User: The target is a response regulatory domain-containing protein from Streptomyces, possibly just one domain of it: MATILAADDDADVRHVVAFRPAHAGHTAVEAEDGQRTWETARTRDDLALAVLDVRMPGLTGVEVRGRLRRDPATARLPVILLTAQGGEDDVEAGFGAGADDYVAKPFSPREVGSRMRAVLARTERHGV

The starting design is a 64-residue minibinder: SLDEYQELYDEVEGLSEEEGIEAVHKFAKENNKQKESLLLAEILEMIFGISDERAEKIMKFLKQ

A model of the two together, with the target as the first chain:
């Protein structure tokens, strides 16, 4: 069992990211803006993955990840960024911050799910 | 909350694909959830294994 942070101000995206893991018996924690996302990620010690929308009210997903990488307690938390259409610039900024993966919007449900499973599989090999 | 979507999943799991699409569409209209077409299509994909191309058409249908 893993705990996943799903951060997006769009309820449809946030819910689709959270639903499949929850259905599989994982825990999903939701955040609707960048500040709440950062506060949740820095105060929890049980997160296995954070899926962050780049464009959220307040702090962007890139800004949140930057903060997480600078704090040794959260520096190793895997992050998937969800980028906007035409998000080539967003992706380039993310590469500088060492993100694990990027998914461009619009995306299929299968695409996000597949990337999440890959990240969790790497984590599970260490946890067993 | 995700509980109502889990209940929908359980309902659809016992249906044919055509019946499932109609049930999800009815749920969306009755509960004012037509804007959550990505999640609703995900439920159908999880149960019936629909292709990405078909999922896109279903998402457009669900918004109607």
């Amino acid at each position: 069992m893993a705990t996943i942070l799903a951060a997006d101000d769009d309820a449809d995206v946030r819910h689709v990211v959270a639903f499949r893991p929850a259905h599989a018996g994982h825990t999903a924690v939701e955040a609707e803006d960048g500040q709440r996302t950062w506060e949740t990620a820095r105060t929890r010690d049980d997160l296995a993955l954070a899926v962050l929308d780049v464009r959220m009210p307040g702090l962007t997903g890139v800004e949140v990840r930057g903060r997480l990488r600078r704090d040794p307690a959260t520096a190793r938390l895997p992050v998937i960024l969800l980028t906007a259409q035409g998000g080539e610039d967003d992706v380039e900024a993310g590469f500088g911050a060492g993100a694990d993966d990027y998914v461009a919007k619009p995306f299929s449900p299968r695409e996000v799910g597949s990337r999440m499973r890959a990240v969790l599989a790497r984590t599970e090999r260490h946890g067993v | 909350s995700l509980d109502e979507y889990q209940e929908l999943y359980d309902e659809v799991e016992g249906l044919s694909e055509e019946e499932g699409i109609e049930a999800v569409h009815k749920f969306a209209k009755e509960n004012n959830k037509q804007k959550e077409s990505l999640l609703l299509a995900e439920i159908l994909e999880m149960i019936f294994g629909i292709s990405d191309e078909r999922a896109e058409k279903i998402m457009k249908f669900l918004k109607q």

Where do they meet?

Advisor: Mostly on a target helix carrying D12, H15, V16, F19, R20 and H23, and on the nearby stretch from F107 to R110. The binder covers this site mainly with its first and third helices. Every structure and change in binding here is a prediction, not a measurement. Each mutant is compared with the parent, the best design so far.

User: What does Y9T/L38M do?

Advisor: Binder Y9, in the first helix, rests on target F19 and H23. L38, in the third, nestles against target V13, V16, F107 and P109. The mutant is predicted to bind worse. T9 only grazes its partners and M38 loses V13, so either replacement may loosen the packing.

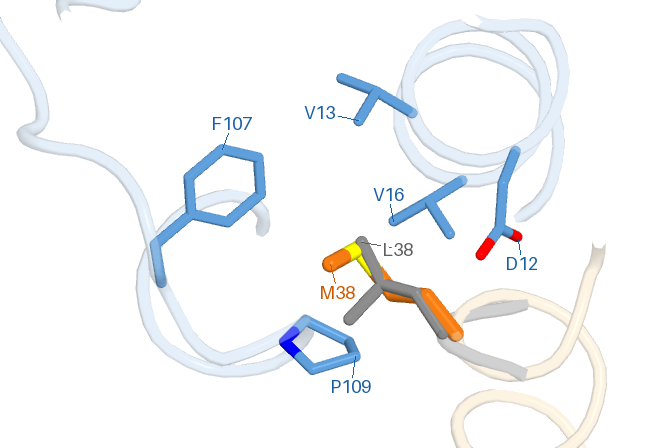
L38M beside target V13, V16, F107 and P109, with the old side chain gray, the new one orange and target residues blue. These views use one predicted model apiece and draw its polar contacts as dashes; the description keeps to bonds found in a majority of the models.

User: And Q6M/E36D?

Advisor: Binder Q6 hydrogen-bonds to target H23, while loop residue E36 lies against target D12 and hydrogen-bonds to H15. This pair scores below the parent. M6 trades its bond for packing on target F19, A22 and H23. The shorter D36 misses H15 yet stays near the like-charged D12, and binder S37 and L38 lose their backbone bonds to D12, which may account for the drop.

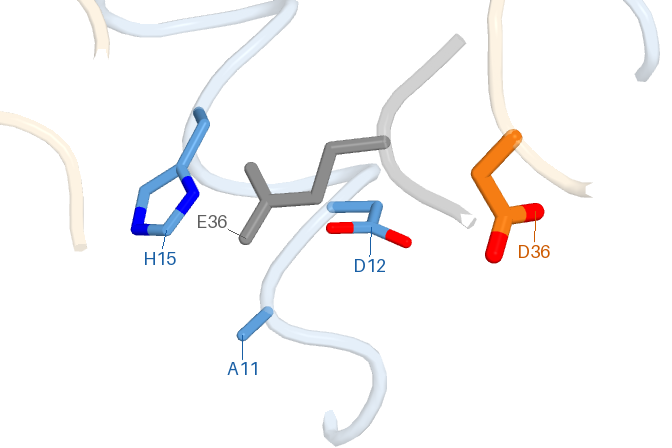
E36D with target A11, D12 and H15.

User: How about L38E/E42D/I43A?

Advisor: All are in the third helix. L38 fills its nonpolar patch, E42 touches target V16 and P109 and forms a salt bridge with R20, and I43 meets target F19. The mutant is far inferior by the score, and its placement on the target is uncertain. Burying a charge at 38 is probably costly, though the replacements cannot be separated.

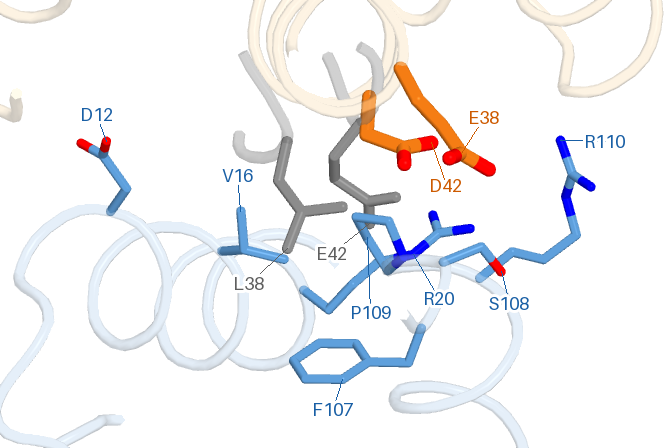
E42D and L38E near target D12, V16, R20 and P109.

User: What about L38Y alone?

Advisor: Besides its side-chain packing, L38 bonds to target D12 through its backbone. The replacement is expected to hurt. Tyrosine keeps that bond, reaches target P106 and hydrogen-bonds to the F107 backbone, but gives up V13 and P109. The ring seems to fit this patch less well than leucine.

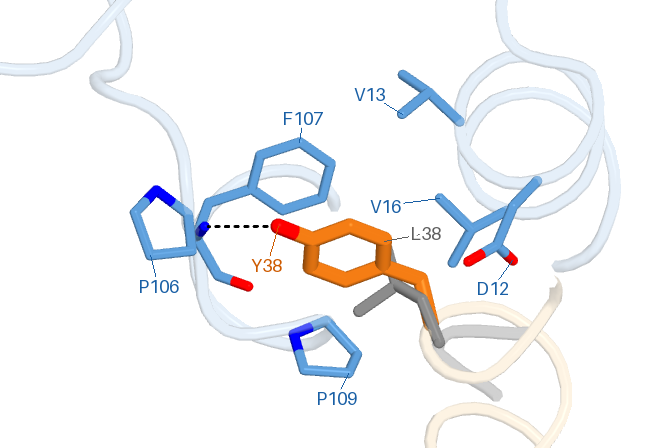
L38Y among target V13, V16, P106, F107 and P109.

User: What happens with E42S?

Advisor: Binder E42 sits against target V16 and P109 and pairs with R20. The mutant is predicted to bind better and becomes the parent. S42 keeps only the P109 contact, while binder D52 gains one with target S108. Perhaps a small, neutral side chain suits this partly nonpolar spot well enough to outweigh the salt bridge.

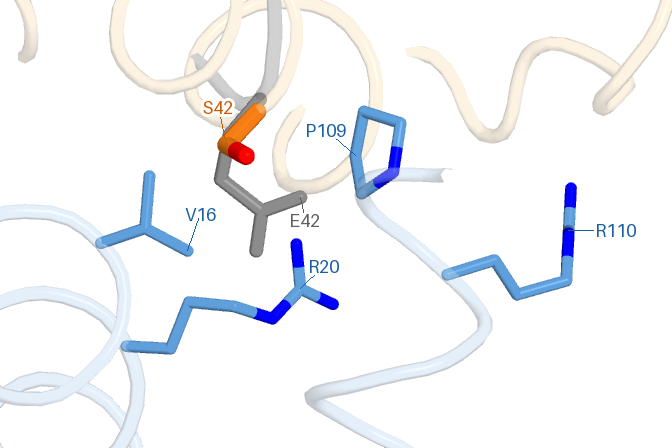
E42S with target V16, R20, P109 and R110.

User: And K33L?

Advisor: K33 is in a binder loop and has no lasting contact with the target. The mutant scores far below the parent. L33 makes none either, and although binder E36 slips off target A11, the contacts do not explain so large a drop.

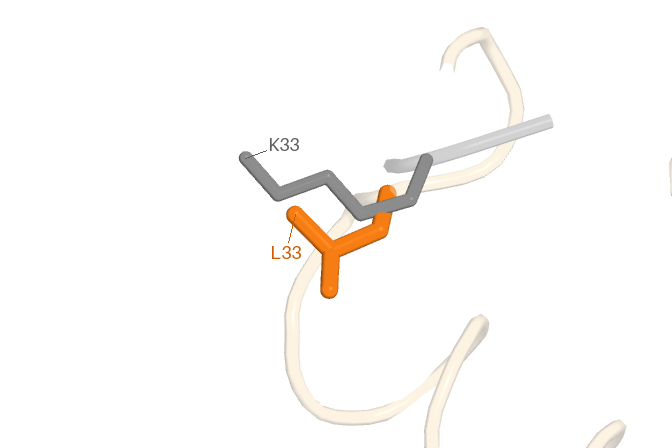
K33L, with no target residue close enough to draw.

User: What does Y9D/E36D do?

Advisor: Binder Y9 covers target F19 and H23, and E36 touches target A11 and D12 and bonds to H15. Predicted binding is much worse. D9 still touches F19 and now bonds to H23, while binder Q6 loses its own H23 bond. D36 retains only its unfavorable closeness to D12. Losing the aromatic ring and shortening the acid could both contribute.

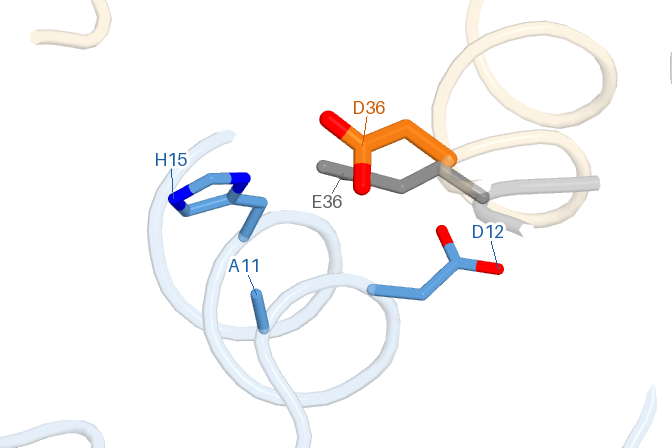
E36D next to target A11, D12 and H15.

User: How does E36R/A55T fare?

Advisor: Binder E36 bonds to target H15 but holds a negative charge near D12. A55, in the fourth helix, touches target P109. The mutant is superior by the score, so both replacements carry forward. R36 lies against D12 without the H15 bond, and T55 stays on P109. Relief of repulsion or a fuller fit at P109 might be responsible, but this pair cannot tell them apart.

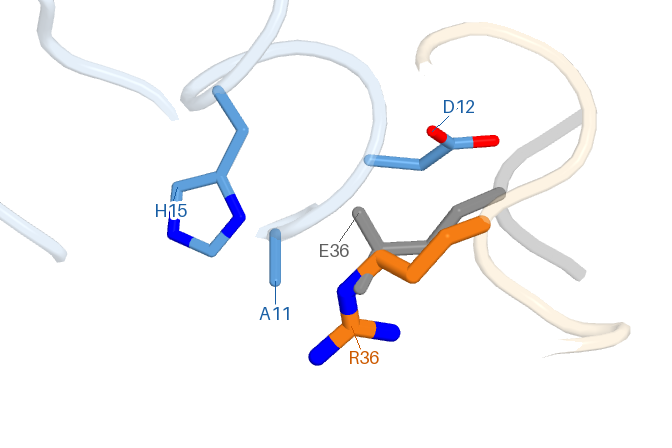
E36R with target A11, D12 and H15.

User: What about L2F/I43Q/E45D?

Advisor: Binder L2 leans on target H15, A18 and F19, and I43 on F19. E45, in the third helix, forms salt bridges with target R20 and R110. Together the replacements are expected to hurt badly, and no reliable binding arrangement emerges. A shorter acid may fail to reach the arginines, and the other replacements may disturb the packing around F19.

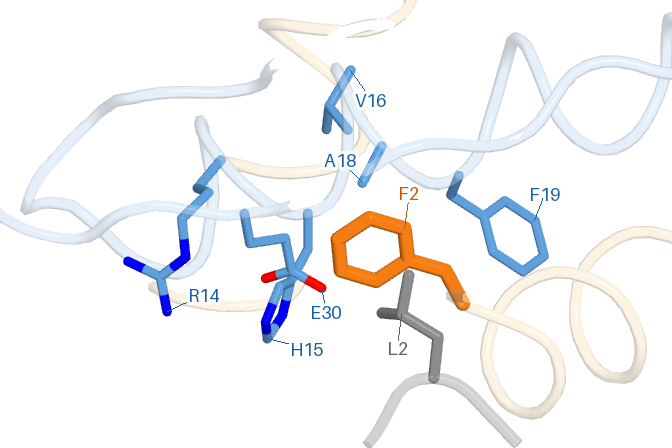
L2F laid onto the parent's pose, near target H15, A18 and F19.

User: And L38I/E45R?

Advisor: Binder L38 contacts target V13, V16 and P109, and E45 pairs with the two target arginines. This mutant falls far below the parent in score, with no dependable pose. A positive charge facing R20 and R110 is the likelier culprit, though isoleucine's different branching could also matter.

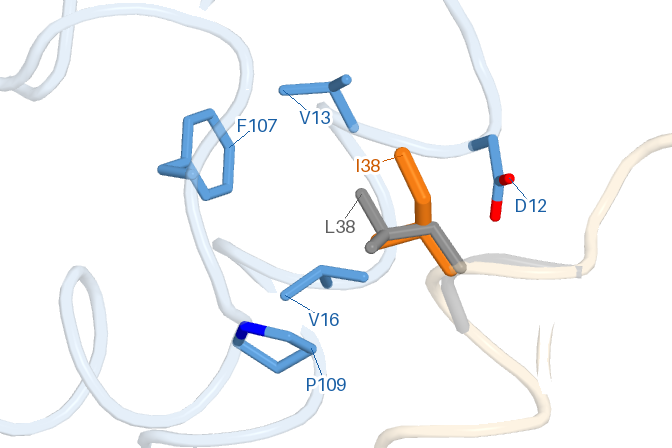
L38I laid onto the parent's pose, near target V13, V16 and P109.

User: What does E45L do by itself?

Advisor: Binder E45 both bridges the arginines and lies along target R110. The mutant is predicted to bind far worse, and again its position is unresolved. Leucine offers bulk without charge, so the salt bridges look essential. That also fits the mutants carrying aspartate or arginine here, if both length and charge matter.

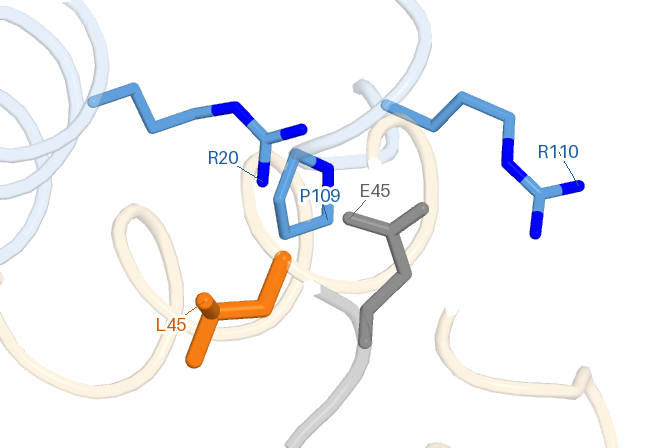
E45L laid onto the parent's pose, with target R20, P109 and R110.

User: How about E13K/K35H/L39M?

Advisor: Binder E13, in the first helix, has no regular target partner, and loop residue K35 just brushes target D12. L39, in the third helix, sits on target H15, V16 and F19, with a backbone bond to D12. The mutant scores above the parent and replaces it. The new residues keep the old contact patterns. Elsewhere, binder Y5 gains target H15, I43 leaves F19, and D52 loses its salt bridge to R110. These shifts give no clear reason for the gain.

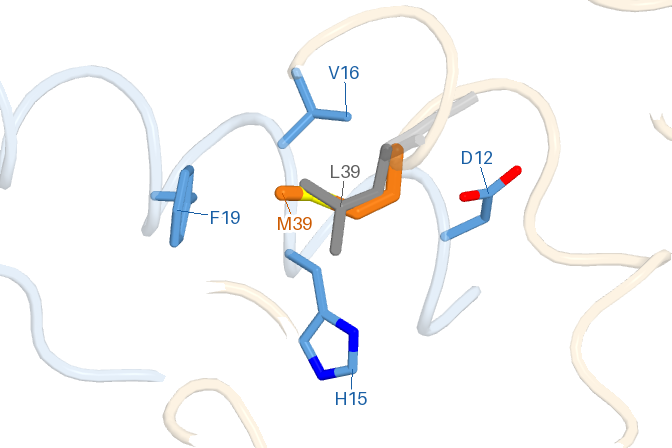
L39M with target D12, H15, V16 and F19.

User: And D10N/R36E?

Advisor: Binder D10, in the first helix, makes no consistent target contact, and R36 rests on target D12. The score is about level with the parent's, so the parent stays. N10 finds no partner, while E36 regains target A11 and the H15 bond, possibly offsetting its repulsion from D12.

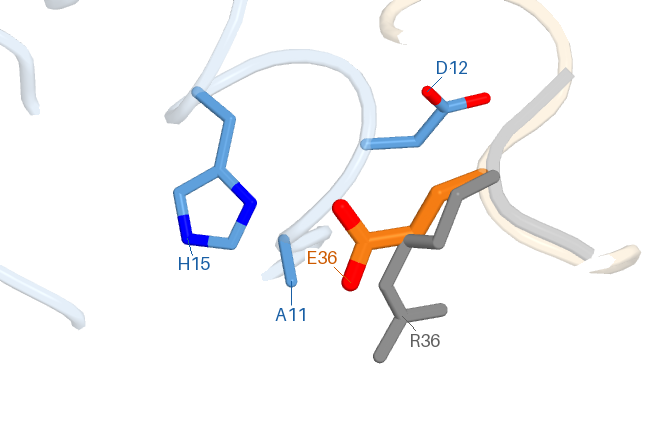
R36E with target A11, D12 and H15.

User: What happens with L38A?

Advisor: Binder L38 spans target V13, V16, F107 and P109. The mutant is inferior by the score. Alanine keeps the backbone bond to D12 but loses all that packing, and a restored salt bridge from binder D52 to target R110 evidently does not compensate. Taken with the tyrosine result, this suggests the patch needs filling with the right shape.

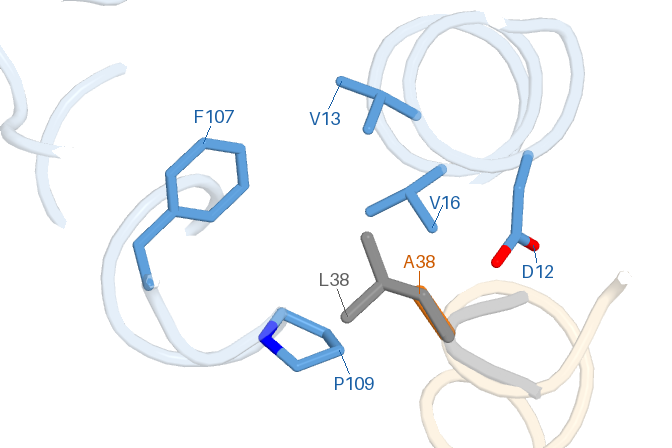
L38A facing target V13, V16, F107 and P109.

User: What about M39L/R54K?

Advisor: Binder M39 lies over target H15, V16 and F19, while R54, in the fourth helix, has no persistent target contact. Predicted binding is about the same, and neither replacement is kept. L39 makes the same contacts as methionine, and K54 makes none. Either nonpolar residue appears to serve at 39, so L39M may not explain the earlier gain.

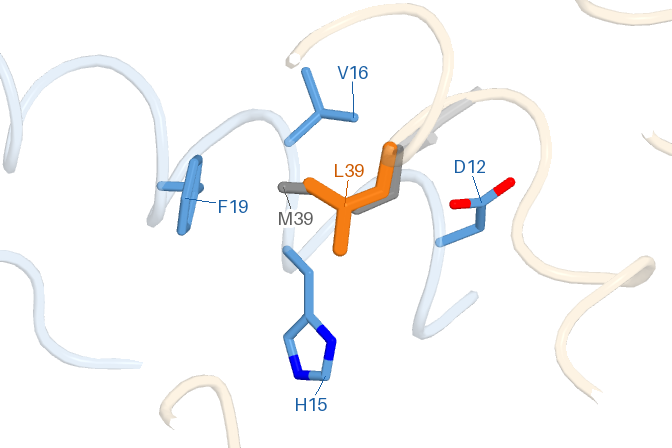
M39L with target D12, H15, V16 and F19.

User: And R36E alone?

Advisor: Binder R36 touches just target D12. The replacement is expected neither to help nor to hurt, leaving the parent unchanged. E36 again adds target A11 and the H15 bond, along with a like charge near D12. Length may matter more than charge here, which would fit the aspartate mutants and point, indirectly, to A55T for the gain from E36R/A55T.

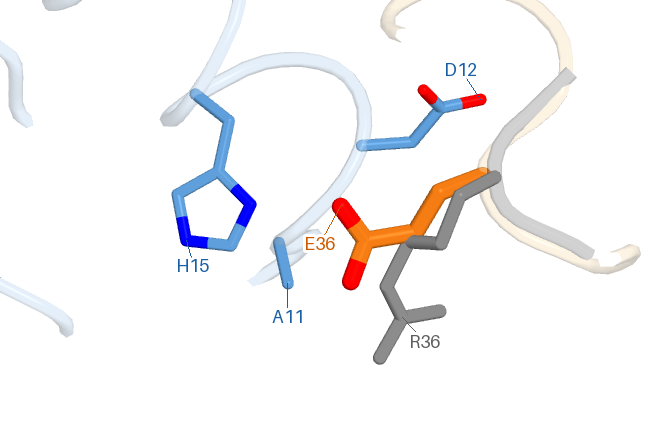
R36E beside target A11, D12 and H15.

User: What does M39R do?

Advisor: Binder M39 covers target H15, V16 and F19 and bonds to D12 through its backbone. The mutant is predicted to bind much worse. R39 leaves V16 and F19, forming a salt bridge with D12 and a hydrogen bond to the target A11 backbone. Binder residues 37 to 39 all lose their backbone bonds to D12. The new charge pairing probably cannot repay that lost anchoring and packing.

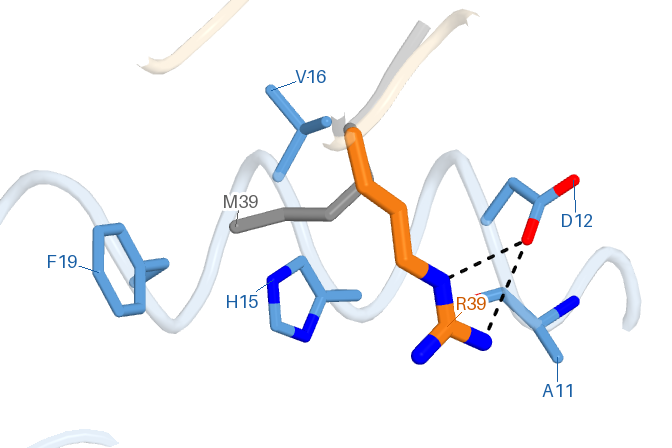
M39R with target A11, D12, H15, V16 and F19.

User: Which design is best overall?

Advisor: The one carrying E13K/K35H/E36R/L39M/E42S/A55T, which scores far above the start and has a confidently predicted interface: SLDEYQELYDEVKGLSEEEGIEAVHKFAKENNKQHRSLMLASILEMIFGISDERTEKIMKFLKQ

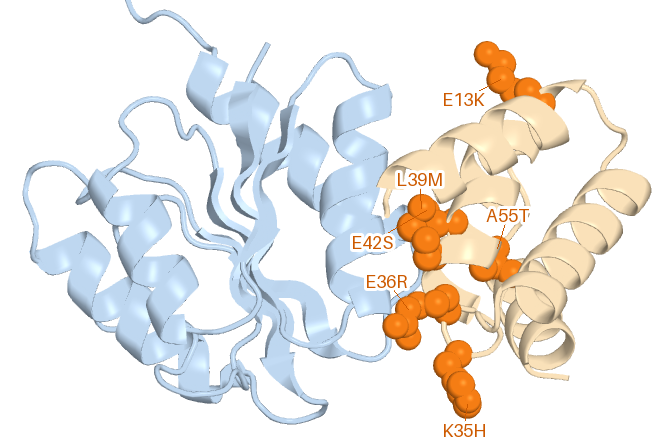
The final complex, with the target pale blue, the binder pale orange and side chains that differ from the start as orange spheres.

User: So what does this target want from a binder?

Advisor: The predictions favor a third helix whose backbone, at 37 to 39, hydrogen-bonds to target D12. They favor leucine at binder 38 for target V13, V16, F107 and P109, and leucine or methionine at 39 for H15, V16 and F19. Glutamate at 45 pairs with target R20 and R110. Serine is preferred to glutamate at 42, and in the final model it hydrogen-bonds to R20.

Binder Y5, Y9 and M46 cover target F19, and T55 meets P109, though none is tested alone. Position 36 accepts glutamate or arginine.

The predictions argue against removing the charge at 45, putting arginine at 39, shrinking or enlarging 38, and the unexplained K33L. Aspartate at 36 and small polar residues at 9 also look unfavorable, although they appear only alongside other replacements.